# Reshaping a nanobody against a Cytobacillus envelope stress protein

The target was an Asp23/Gls24 family envelope stress response protein from Cytobacillus, or possibly one domain of it.

Target sequence: MRLLDYSNPETKKVTKYIISSIVESNIKYVANSEDEQERITLLKKSSDDVSIFFFEDYIYITAKLSVYAYKGLITDLLIIQKQVMEEIRLFTGLICEGVNLQIEKCMLMAGEKKKDA

Starting nanobody, numbered sequentially along the chain: QVQLVESGGGSVQAGGSLRLSCAASGNVSSLKAMGWFRQGPGKEREGVASIFTKFGFTYYTDSVKGRFTISQDNAKNTIYLQMNSLKPEDTAMYFCAGSQYTRGFRLDPGAYNYWGRGTQVTVSS

Here is the predicted structure of the unmutated complex.
Amino acid sequence: MRLLDYSNPETKKVTKYIISSIVESNIKYVANSEDEQERITLLKKSSDDVSIFFFEDYIYITAKLSVYAYKGLITDLLIIQKQVMEEIRLFTGLICEGVNLQIEKCMLMAGEKKKDA
Amino acid sequence: QVQLVESGGGSVQAGGSLRLSCAASGNVSSLKAMGWFRQGPGKEREGVASIFTKFGFTYYTDSVKGRFTISQDNAKNTIYLQMNSLKPEDTAMYFCAGSQYTRGFRLDPGAYNYWGRGTQVTVSS
Repeated sequence: MRLLDYSNPETKKVTKYIISSIVESNIKYVANSEDEQERITLLKKSSDDVSIFFFEDYIYITAKLSVYAYKGLITDLLIIQKQVMEEIRLFTGLICEGVNLQIEKCMLMAGEKKKDA
Repeated sequence: QVQLVESGGGSVQAGGSLRLSCAASGNVSSLKAMGWFRQGPGKEREGVASIFTKFGFTYYTDSVKGRFTISQDNAKNTIYLQMNSLKPEDTAMYFCAGSQYTRGFRLDPGAYNYWGRGTQVTVSS
């Protein structure tokens, strides 16, 4: 069931906001805990970092990211991709054909959190 | 930190209705989703209904669709569960829960950060 009607321009704006929220929330859920340094973020921390391409009944998402290099980064990005696609279907009813997580900025972590347990 | 307090539980005959309330306090603006879970005797806690608080979108587990309605009053930081056409199978401890993640909308209990103490609902034949 679709939550939104995409023939309406205002609906497209709301859809972008929802999808951006899904992306940010899954980044935090998978990679960033409340008490740790943010290891993956949207590049400008803005919905403008998320682009949606609508094609018929499908969408394709691109999100521009800033990341720190850490063990498990690639695995976490794959998990984020999967969870974002699942949530988009649930919230919007749209079929998401792909989530492109574009790493625009990659930094090294000095003194990783594992050092103090 | 968010505190959740349920009310409205009780005993009712099959076919009856109850309305649960859950008042949230504290850092309520951090919540992306709120929901209701239930746990029957000897069973695991299962999701019942959720609401995506910013836009008011709702989600229901199949067994309650058409009978239960989740709603919110943002001015009071409160969600409700209207339970109609109650069946004995609905007997359980009902928990209000809050999530800072959109994943909470899927009724994934692992995504829920905050839990109320629960309110008992008993439906007799």

Every structure and outcome below came from comparing computed models, and none was measured.

## Round 1: Lys32Phe/Phe57Leu/Arg106Val

Predicted binding strength for Lys32Phe/Phe57Leu/Arg106Val was lower than for the starting nanobody. The replacements removed positive charges from the binding loops CDR1 (position 32) and CDR3 (106), and an aromatic ring from CDR2 (57). Neither design could be placed reliably on the target, so contacts offered no explanation. The starting sequence was kept.

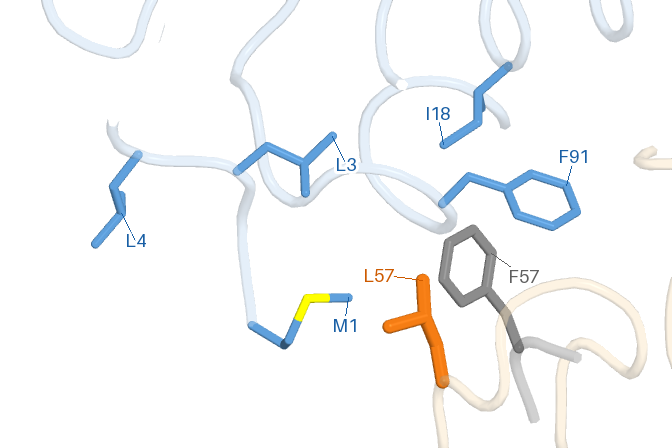
Phe57Leu with target Met1, Ile18 and Phe91, showing the old side chain in gray, the new one in orange and target residues in blue. Here and below, any dashes link polar atoms that lie close in one sampled model; the discussion ignores those that don't recur across predictions.

## Round 2: Lys54Glu/Arg103Pro

The Lys54Glu/Arg103Pro variant's modelled grip was looser than the starting design's. One replacement reversed a charge in CDR2, and the other exchanged a flexible, positive CDR3 side chain for proline, which restricts the backbone. The binding position remained uncertain, leaving the cause unknown, and both were dropped.

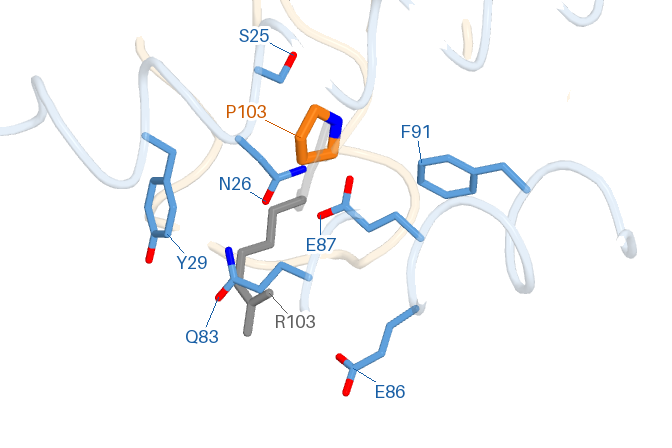
Arg103Pro with target Tyr29, Gln83, Glu86 and Glu87.

## Round 3: Arg106Val

Arg106Val alone was computed to be a probable impairment relative to the start. Valine shortened this CDR3 side chain and removed its charge, but without a trustworthy complex the loss could not be traced to any target residue. Arginine stayed.

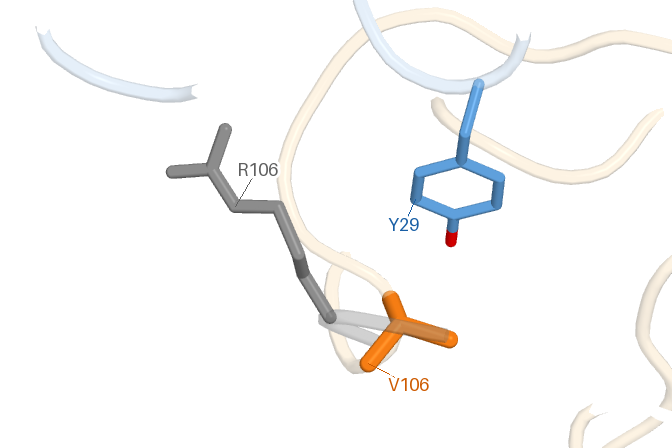
Arg106Val with target Tyr29, the old binder superimposed on the new pose.

## Round 4: Gln100Ile

With Gln100Ile in place, predicted binding fell below that of the start. A polar amide in CDR3 became a branched hydrocarbon, and the nanobody still had no well-defined site to interpret. The starting sequence remained the best design so far.

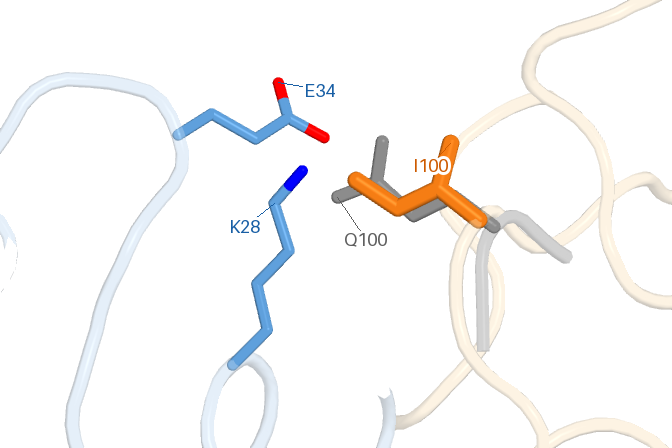
Gln100Ile with target Lys28 and Glu34.

## Round 5: Lys32Phe/Phe57Leu/Gln100Ile

With Lys32Phe/Phe57Leu/Gln100Ile present, the binder's hold was predicted to tighten greatly. The nanobody now settled into a definite position against the target's helices. Its Phe32 rested on target Ser21, while Leu57 grazed target Phe91 and Ile100 brushed target Ser25.

Each replacement had already appeared in a losing variant, so the gain seemed to depend on the combination. Their own contacts were modest, suggesting that they helped the neighboring loop residues sit against the target. All three were carried forward.

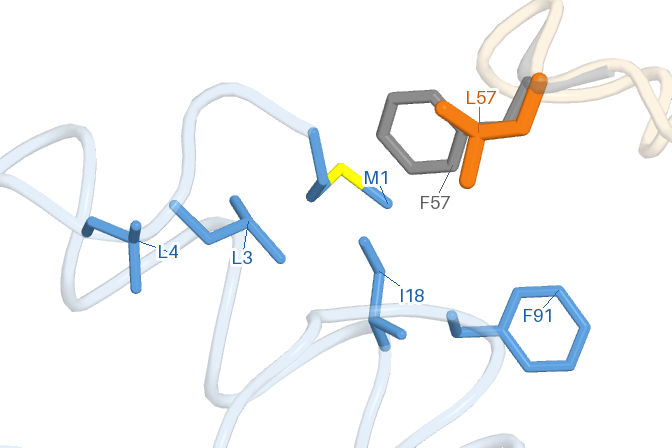
Phe57Leu with target Met1, Leu3, Leu4, Ile18 and Phe91.

## Round 6: Lys54Arg/Tyr101Arg/Arg103Lys

Lys54Arg/Tyr101Arg/Arg103Lys was expected to weaken binding sharply. In the best design so far, CDR2's Lys54 lay against target Tyr17. In CDR3, Tyr101 leaned on target Lys28 and Tyr29, while Arg103 met target Tyr29 and Gln83 and formed a salt bridge with Glu87.

The variant lost its defined placement and was discarded. Arginine at 101 may have been repelled by target Lys28, and lysine at 103 lacked arginine's reach and flat, hydrogen-bonding tip, but no single cause was isolated.

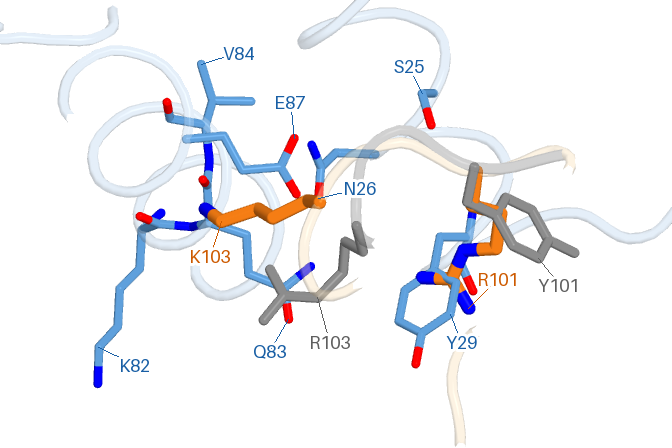
Arg103Lys and Tyr101Arg, overlaid on the earlier design's pose, with target Tyr29, Gln83 and Glu87.

## Round 7: Leu57Phe/Thr102Ser/Tyr112Val

Computed binding strength for Leu57Phe/Thr102Ser/Tyr112Val was lower than for the best design so far. The restored Phe57 reached target Met1 and Ile18 in place of leucine's light touch on Phe91. In CDR3, Thr102 had nestled among target Ser21, Ile22, Ser25 and Phe91, hydrogen bonding to Ser25 and Glu87. Serine kept those bonds and added one to target Asn26, but retained packing only with Phe91.

Binder position 112 made no lasting contact in either form, and Phe32 gained one with target Ser25. The new contacts did not add up to a better design, and the set was dropped.

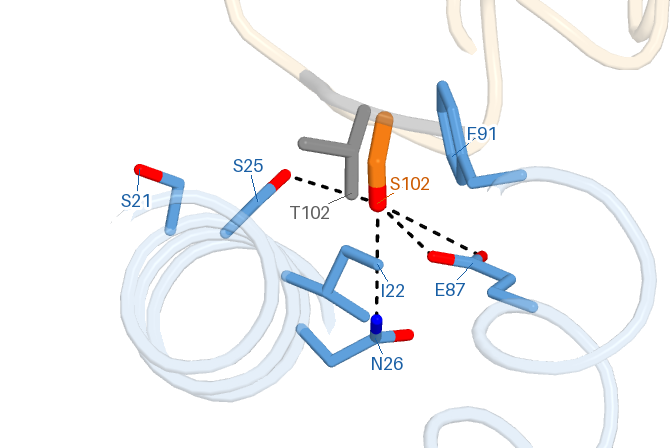
Thr102Ser with target Ser21, Ile22, Ser25, Asn26, Glu87 and Phe91.

## Round 8: Arg106Val

Made this time on the round 5 design, Arg106Val gave a much looser predicted grip. Binder Arg106 had formed a salt bridge with target Glu86 and lain against Leu90, whereas the variant had no dependable binding position. Valine cannot pair with a carboxylate, so this particular design may have relied on that bridge. The replacement was not kept.

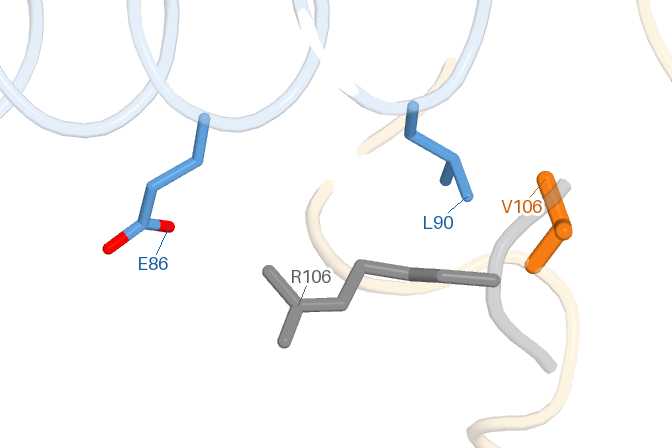
Arg106Val, overlaid on the earlier design's pose, with target Glu86 and Leu90.

## Round 9: Phe32Ile/Phe55Leu/Arg106Ile

Phe32Ile/Phe55Leu/Arg106Ile was modelled as a severe impairment. Binder Phe32 had touched target Ser21, Phe55 in CDR2 had covered target Val14, Tyr17 and Ile18, and Arg106 had engaged target Glu86 and Leu90. The variant could not be positioned with confidence and was set aside. Leucine may have been too small for the hydrophobic patch under Phe55, although round 8 suggested that losing Arg106 could have been enough.

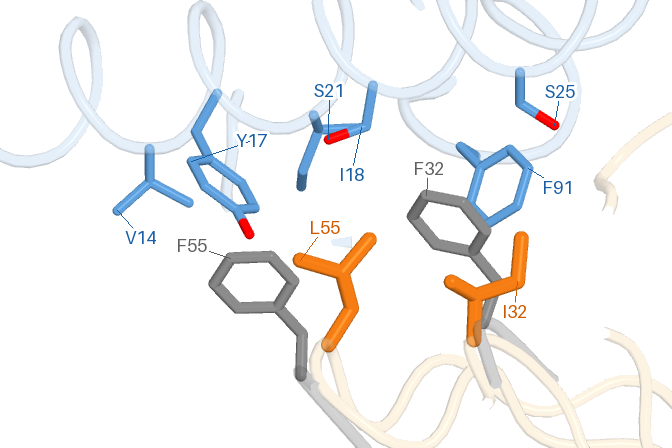
Phe55Leu and Phe32Ile, overlaid on the earlier design's pose, with target Val14, Tyr17, Ile18 and Ser21.

## Round 10: Ile100Gln/Thr102Ser

With Ile100Gln/Thr102Ser in place, computed binding fell. Glutamine skimmed target Ser25 and Lys28, where isoleucine had skimmed only Ser25. Binder Ser102 again gave up packing against target Ser21, Ile22 and Ser25 and gained a hydrogen bond to Asn26. Both replacements made CDR3 less hydrophobic, but this round could not separate their effects. Neither was retained.

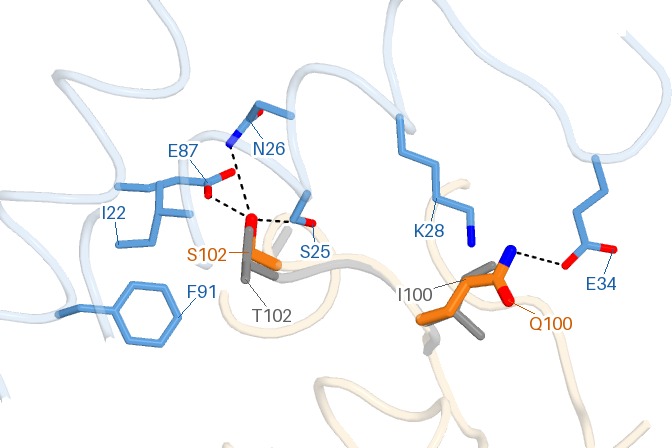
Thr102Ser and Ile100Gln with target Ile22, Ser25, Asn26, Lys28 and Glu87.

## Round 11: Thr102Ser/Arg103Tyr

Given Thr102Ser/Arg103Tyr, the binder's hold was predicted to loosen greatly. Tyrosine preserved position 103's contacts with target Tyr29 and Gln83 but lost the salt bridge to Glu87. Binder Ser102 made the same hydrogen bonds as in earlier rounds, this time without packing against target Phe91.

New contacts from binder Phe32 to target Ser25 and from binder Ala111 to target Tyr29 did not compensate. The missing charge pair was a plausible cause, and the variant was discarded.

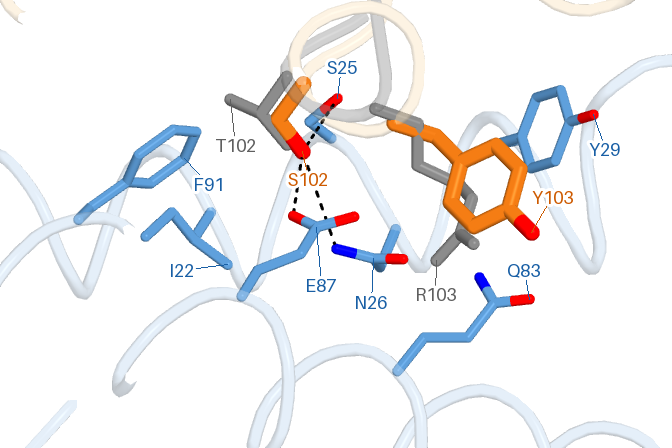
Thr102Ser and Arg103Tyr with target Ser25, Tyr29, Gln83 and Glu87.

## Round 12: Thr102Ser

Thr102Ser alone was expected to leave binding about as it was. Removing threonine's methyl group cost packing against target Ser21, Ile22 and Ser25. The added hydrogen bond to target Asn26, and binder Phe32's new contact with target Ser25, may have offset this. Threonine stayed.

This single replacement also helped interpret earlier rounds. It pointed to Ile100Gln and Arg103Tyr as the likelier liabilities in rounds 10 and 11, though the faint contacts at position 100 did not show why isoleucine was preferred there.

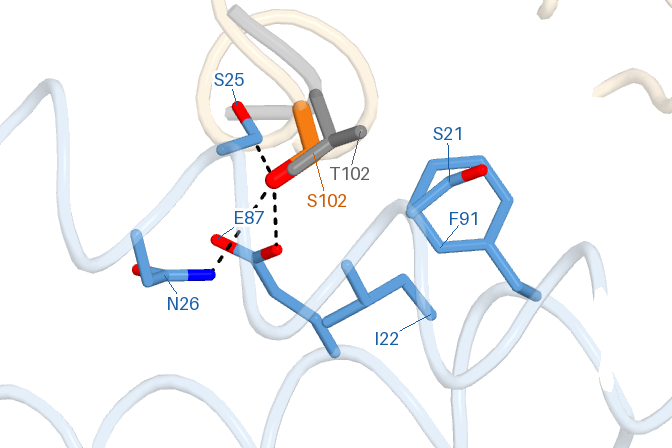
Thr102Ser with target Ser21, Ile22, Ser25, Asn26, Glu87 and Phe91.

## Round 13: Phe32Leu

Predicted binding strength for Phe32Leu was higher than for the best design so far. Phenylalanine had pressed against target Ser21, whereas leucine only just reached target Ser25, so direct contact did not explain the gain. A smaller hydrophobic residue in CDR1 may have let the surrounding loops seat more comfortably. Leu32 was carried forward.

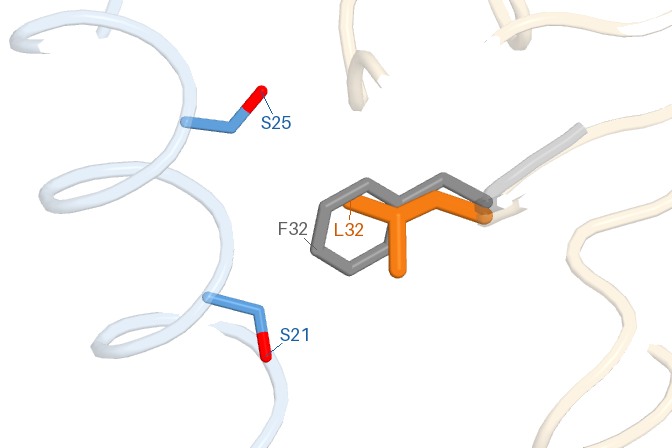
Phe32Leu with target Ser21 and Ser25.

## Round 14: Gly104Ala

The Gly104Ala variant's modelled grip was far looser than before. Neither residue at this CDR3 position kept contact with the target, and binder Lys54 even gained a hydrogen bond to target Tyr17, so the contacts did not account for the loss. Glycine allows backbone angles and tight spaces that alanine tolerates poorly, and the loop may have needed that freedom. Gly104 was kept.

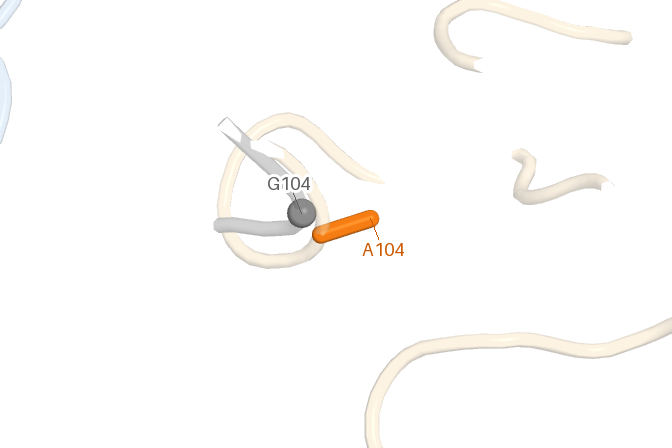
Gly104Ala, with no target residue near enough to be drawn.

## Round 15: Arg106Val/Tyr112Val

Arg106Val/Tyr112Val was computed to be a probable improvement. By this stage, binder Arg106 made only its salt bridge to target Glu86. Valine traded that for packing against target Glu87 and Leu90, the latter a natural partner for a small hydrophobic side chain. Binder position 112 still had no stable contact, but Gly110 gained a backbone hydrogen bond to target Tyr29, and Phe105 lost contact with target Leu90.

Arg106Val alone had lost in rounds 3 and 8. Its effect therefore seemed to depend on context, perhaps because Val112, the earlier change to Leu32, or both altered how CDR3 sat. Both replacements were carried forward.

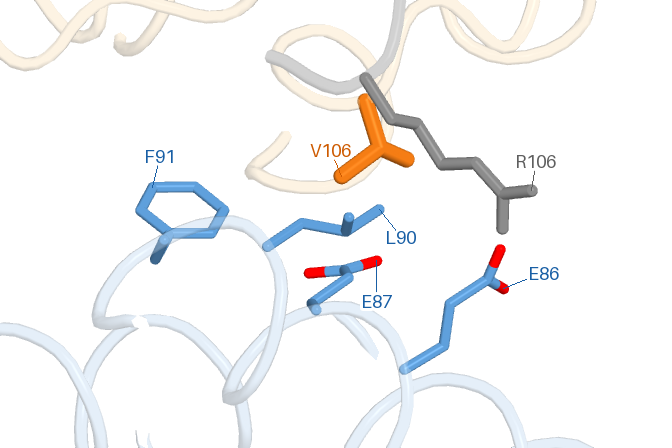
Arg106Val with target Glu86, Glu87, Leu90 and Phe91.

## Round 16: Ala111Gly

With Ala111Gly in place, predicted binding stayed about level. Alanine in CDR3 had rested on target Tyr29, which glycine merely grazed. Binder Leu57 picked up contact with target Ile18, while Thr102 lost contact with target Ser21. These small shifts may have balanced out, and alanine was retained.

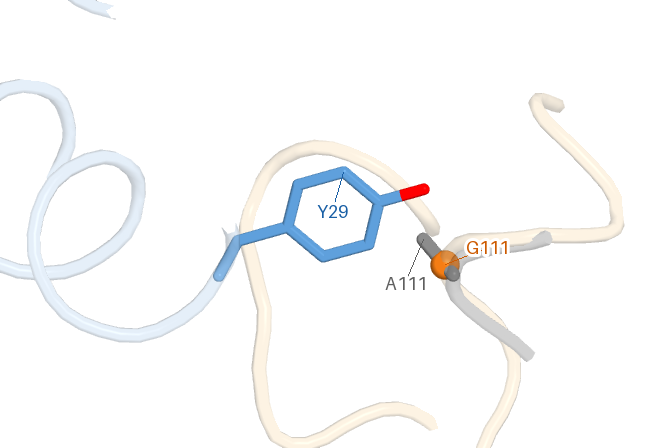
Ala111Gly with target Tyr29.

## Round 17: Gly110Arg

With Gly110Arg present, the binder's hold was predicted to change little. Glycine's backbone hydrogen bond to target Tyr29 gave way to a glancing contact with the same residue. This CDR3 position apparently had room for a large, charged side chain but gained nothing from it, so glycine stayed.

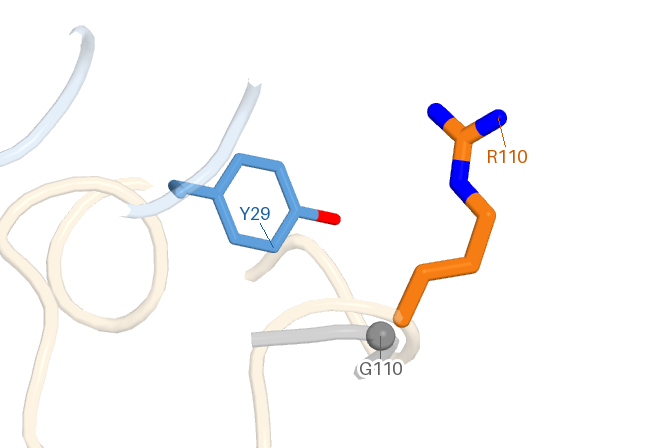
Gly110Arg with target Tyr29.

## Round 18: Thr102Arg/Arg103Asn/Asp108Trp

Thr102Arg/Arg103Asn/Asp108Trp was expected to weaken binding severely. Binder Thr102 had fitted among target Ser21, Ile22, Ser25 and Phe91, Arg103 had bridged to both target Glu86 and Glu87, and Asp108 had lightly touched target Tyr29. No reliable complex emerged for the variant, which was dropped. Arginine was probably too bulky at 102, and asparagine could not supply the charge at 103, but neither effect was separated from that of the tryptophan.

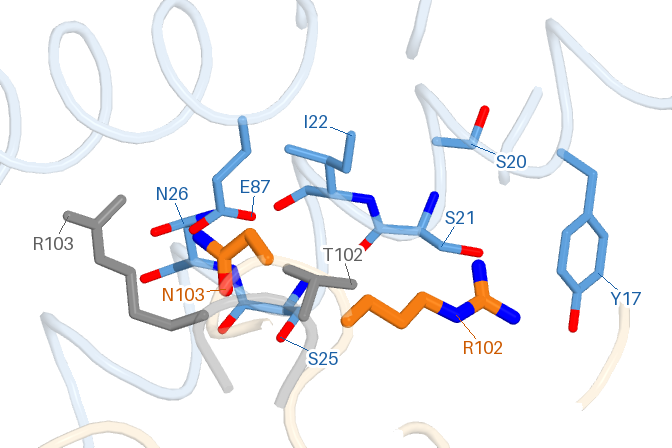
Thr102Arg and Arg103Asn, overlaid on the earlier design's pose, with target Ser21, Ile22, Ser25 and Glu87.

## The final design

The best design overall came from round 15 and carried Lys32Leu/Phe57Leu/Gln100Ile/Arg106Val/Tyr112Val. It had a confidently modelled interface and was predicted to bind far better than the start.

Final sequence: QVQLVESGGGSVQAGGSLRLSCAASGNVSSLLAMGWFRQGPGKEREGVASIFTKFGLTYYTDSVKGRFTISQDNAKNTIYLQMNSLKPEDTAMYFCAGSIYTRGFVLDPGAVNYWGRGTQVTVSS

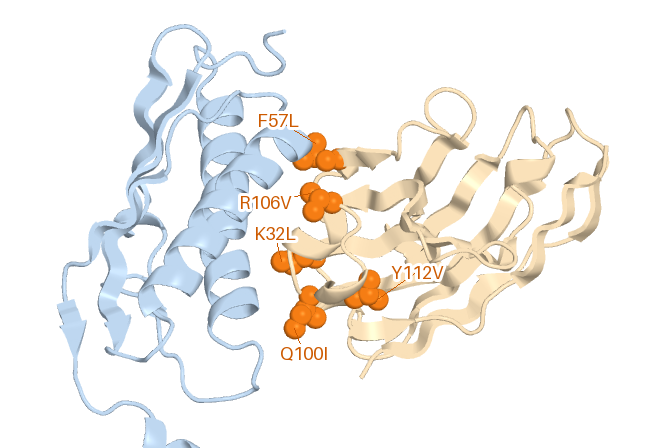
The whole final complex, with the target in pale blue, the binder in pale orange and side chains that differ from the start as orange spheres.

## What this target wants from a binder

The predictions favored an interface centered on CDR3. Binder position 102 suited a small hydroxyl residue, threonine or serine, hydrogen bonding to target Ser25 and Glu87. Beside it, the best design had arginine at 103 to pair with target Glu86 and Glu87, glycine at 104, and tyrosine at 101 against target Lys28 and Tyr29.

Aromatic residues covered the target's hydrophobic patches, although none was tested alone. Binder Phe55 lay on target Val14, Tyr17 and Ile18, with binder Lys54 also against that tyrosine. Binder Phe52 and Phe105 met target Phe91, and binder Tyr59 met target Leu90.

Around these contacts, the models favored leucine at binder position 32, alongside Leu57 and Ile100. Valine at 106 succeeded only in the design that also held Val112 and Leu32, while positions 110 and 111 tolerated the changes tried. The predictions argued against adding a side chain at 104 and, less directly, against bulk at 102, replacing Arg103, or removing the rings at 55 and 101.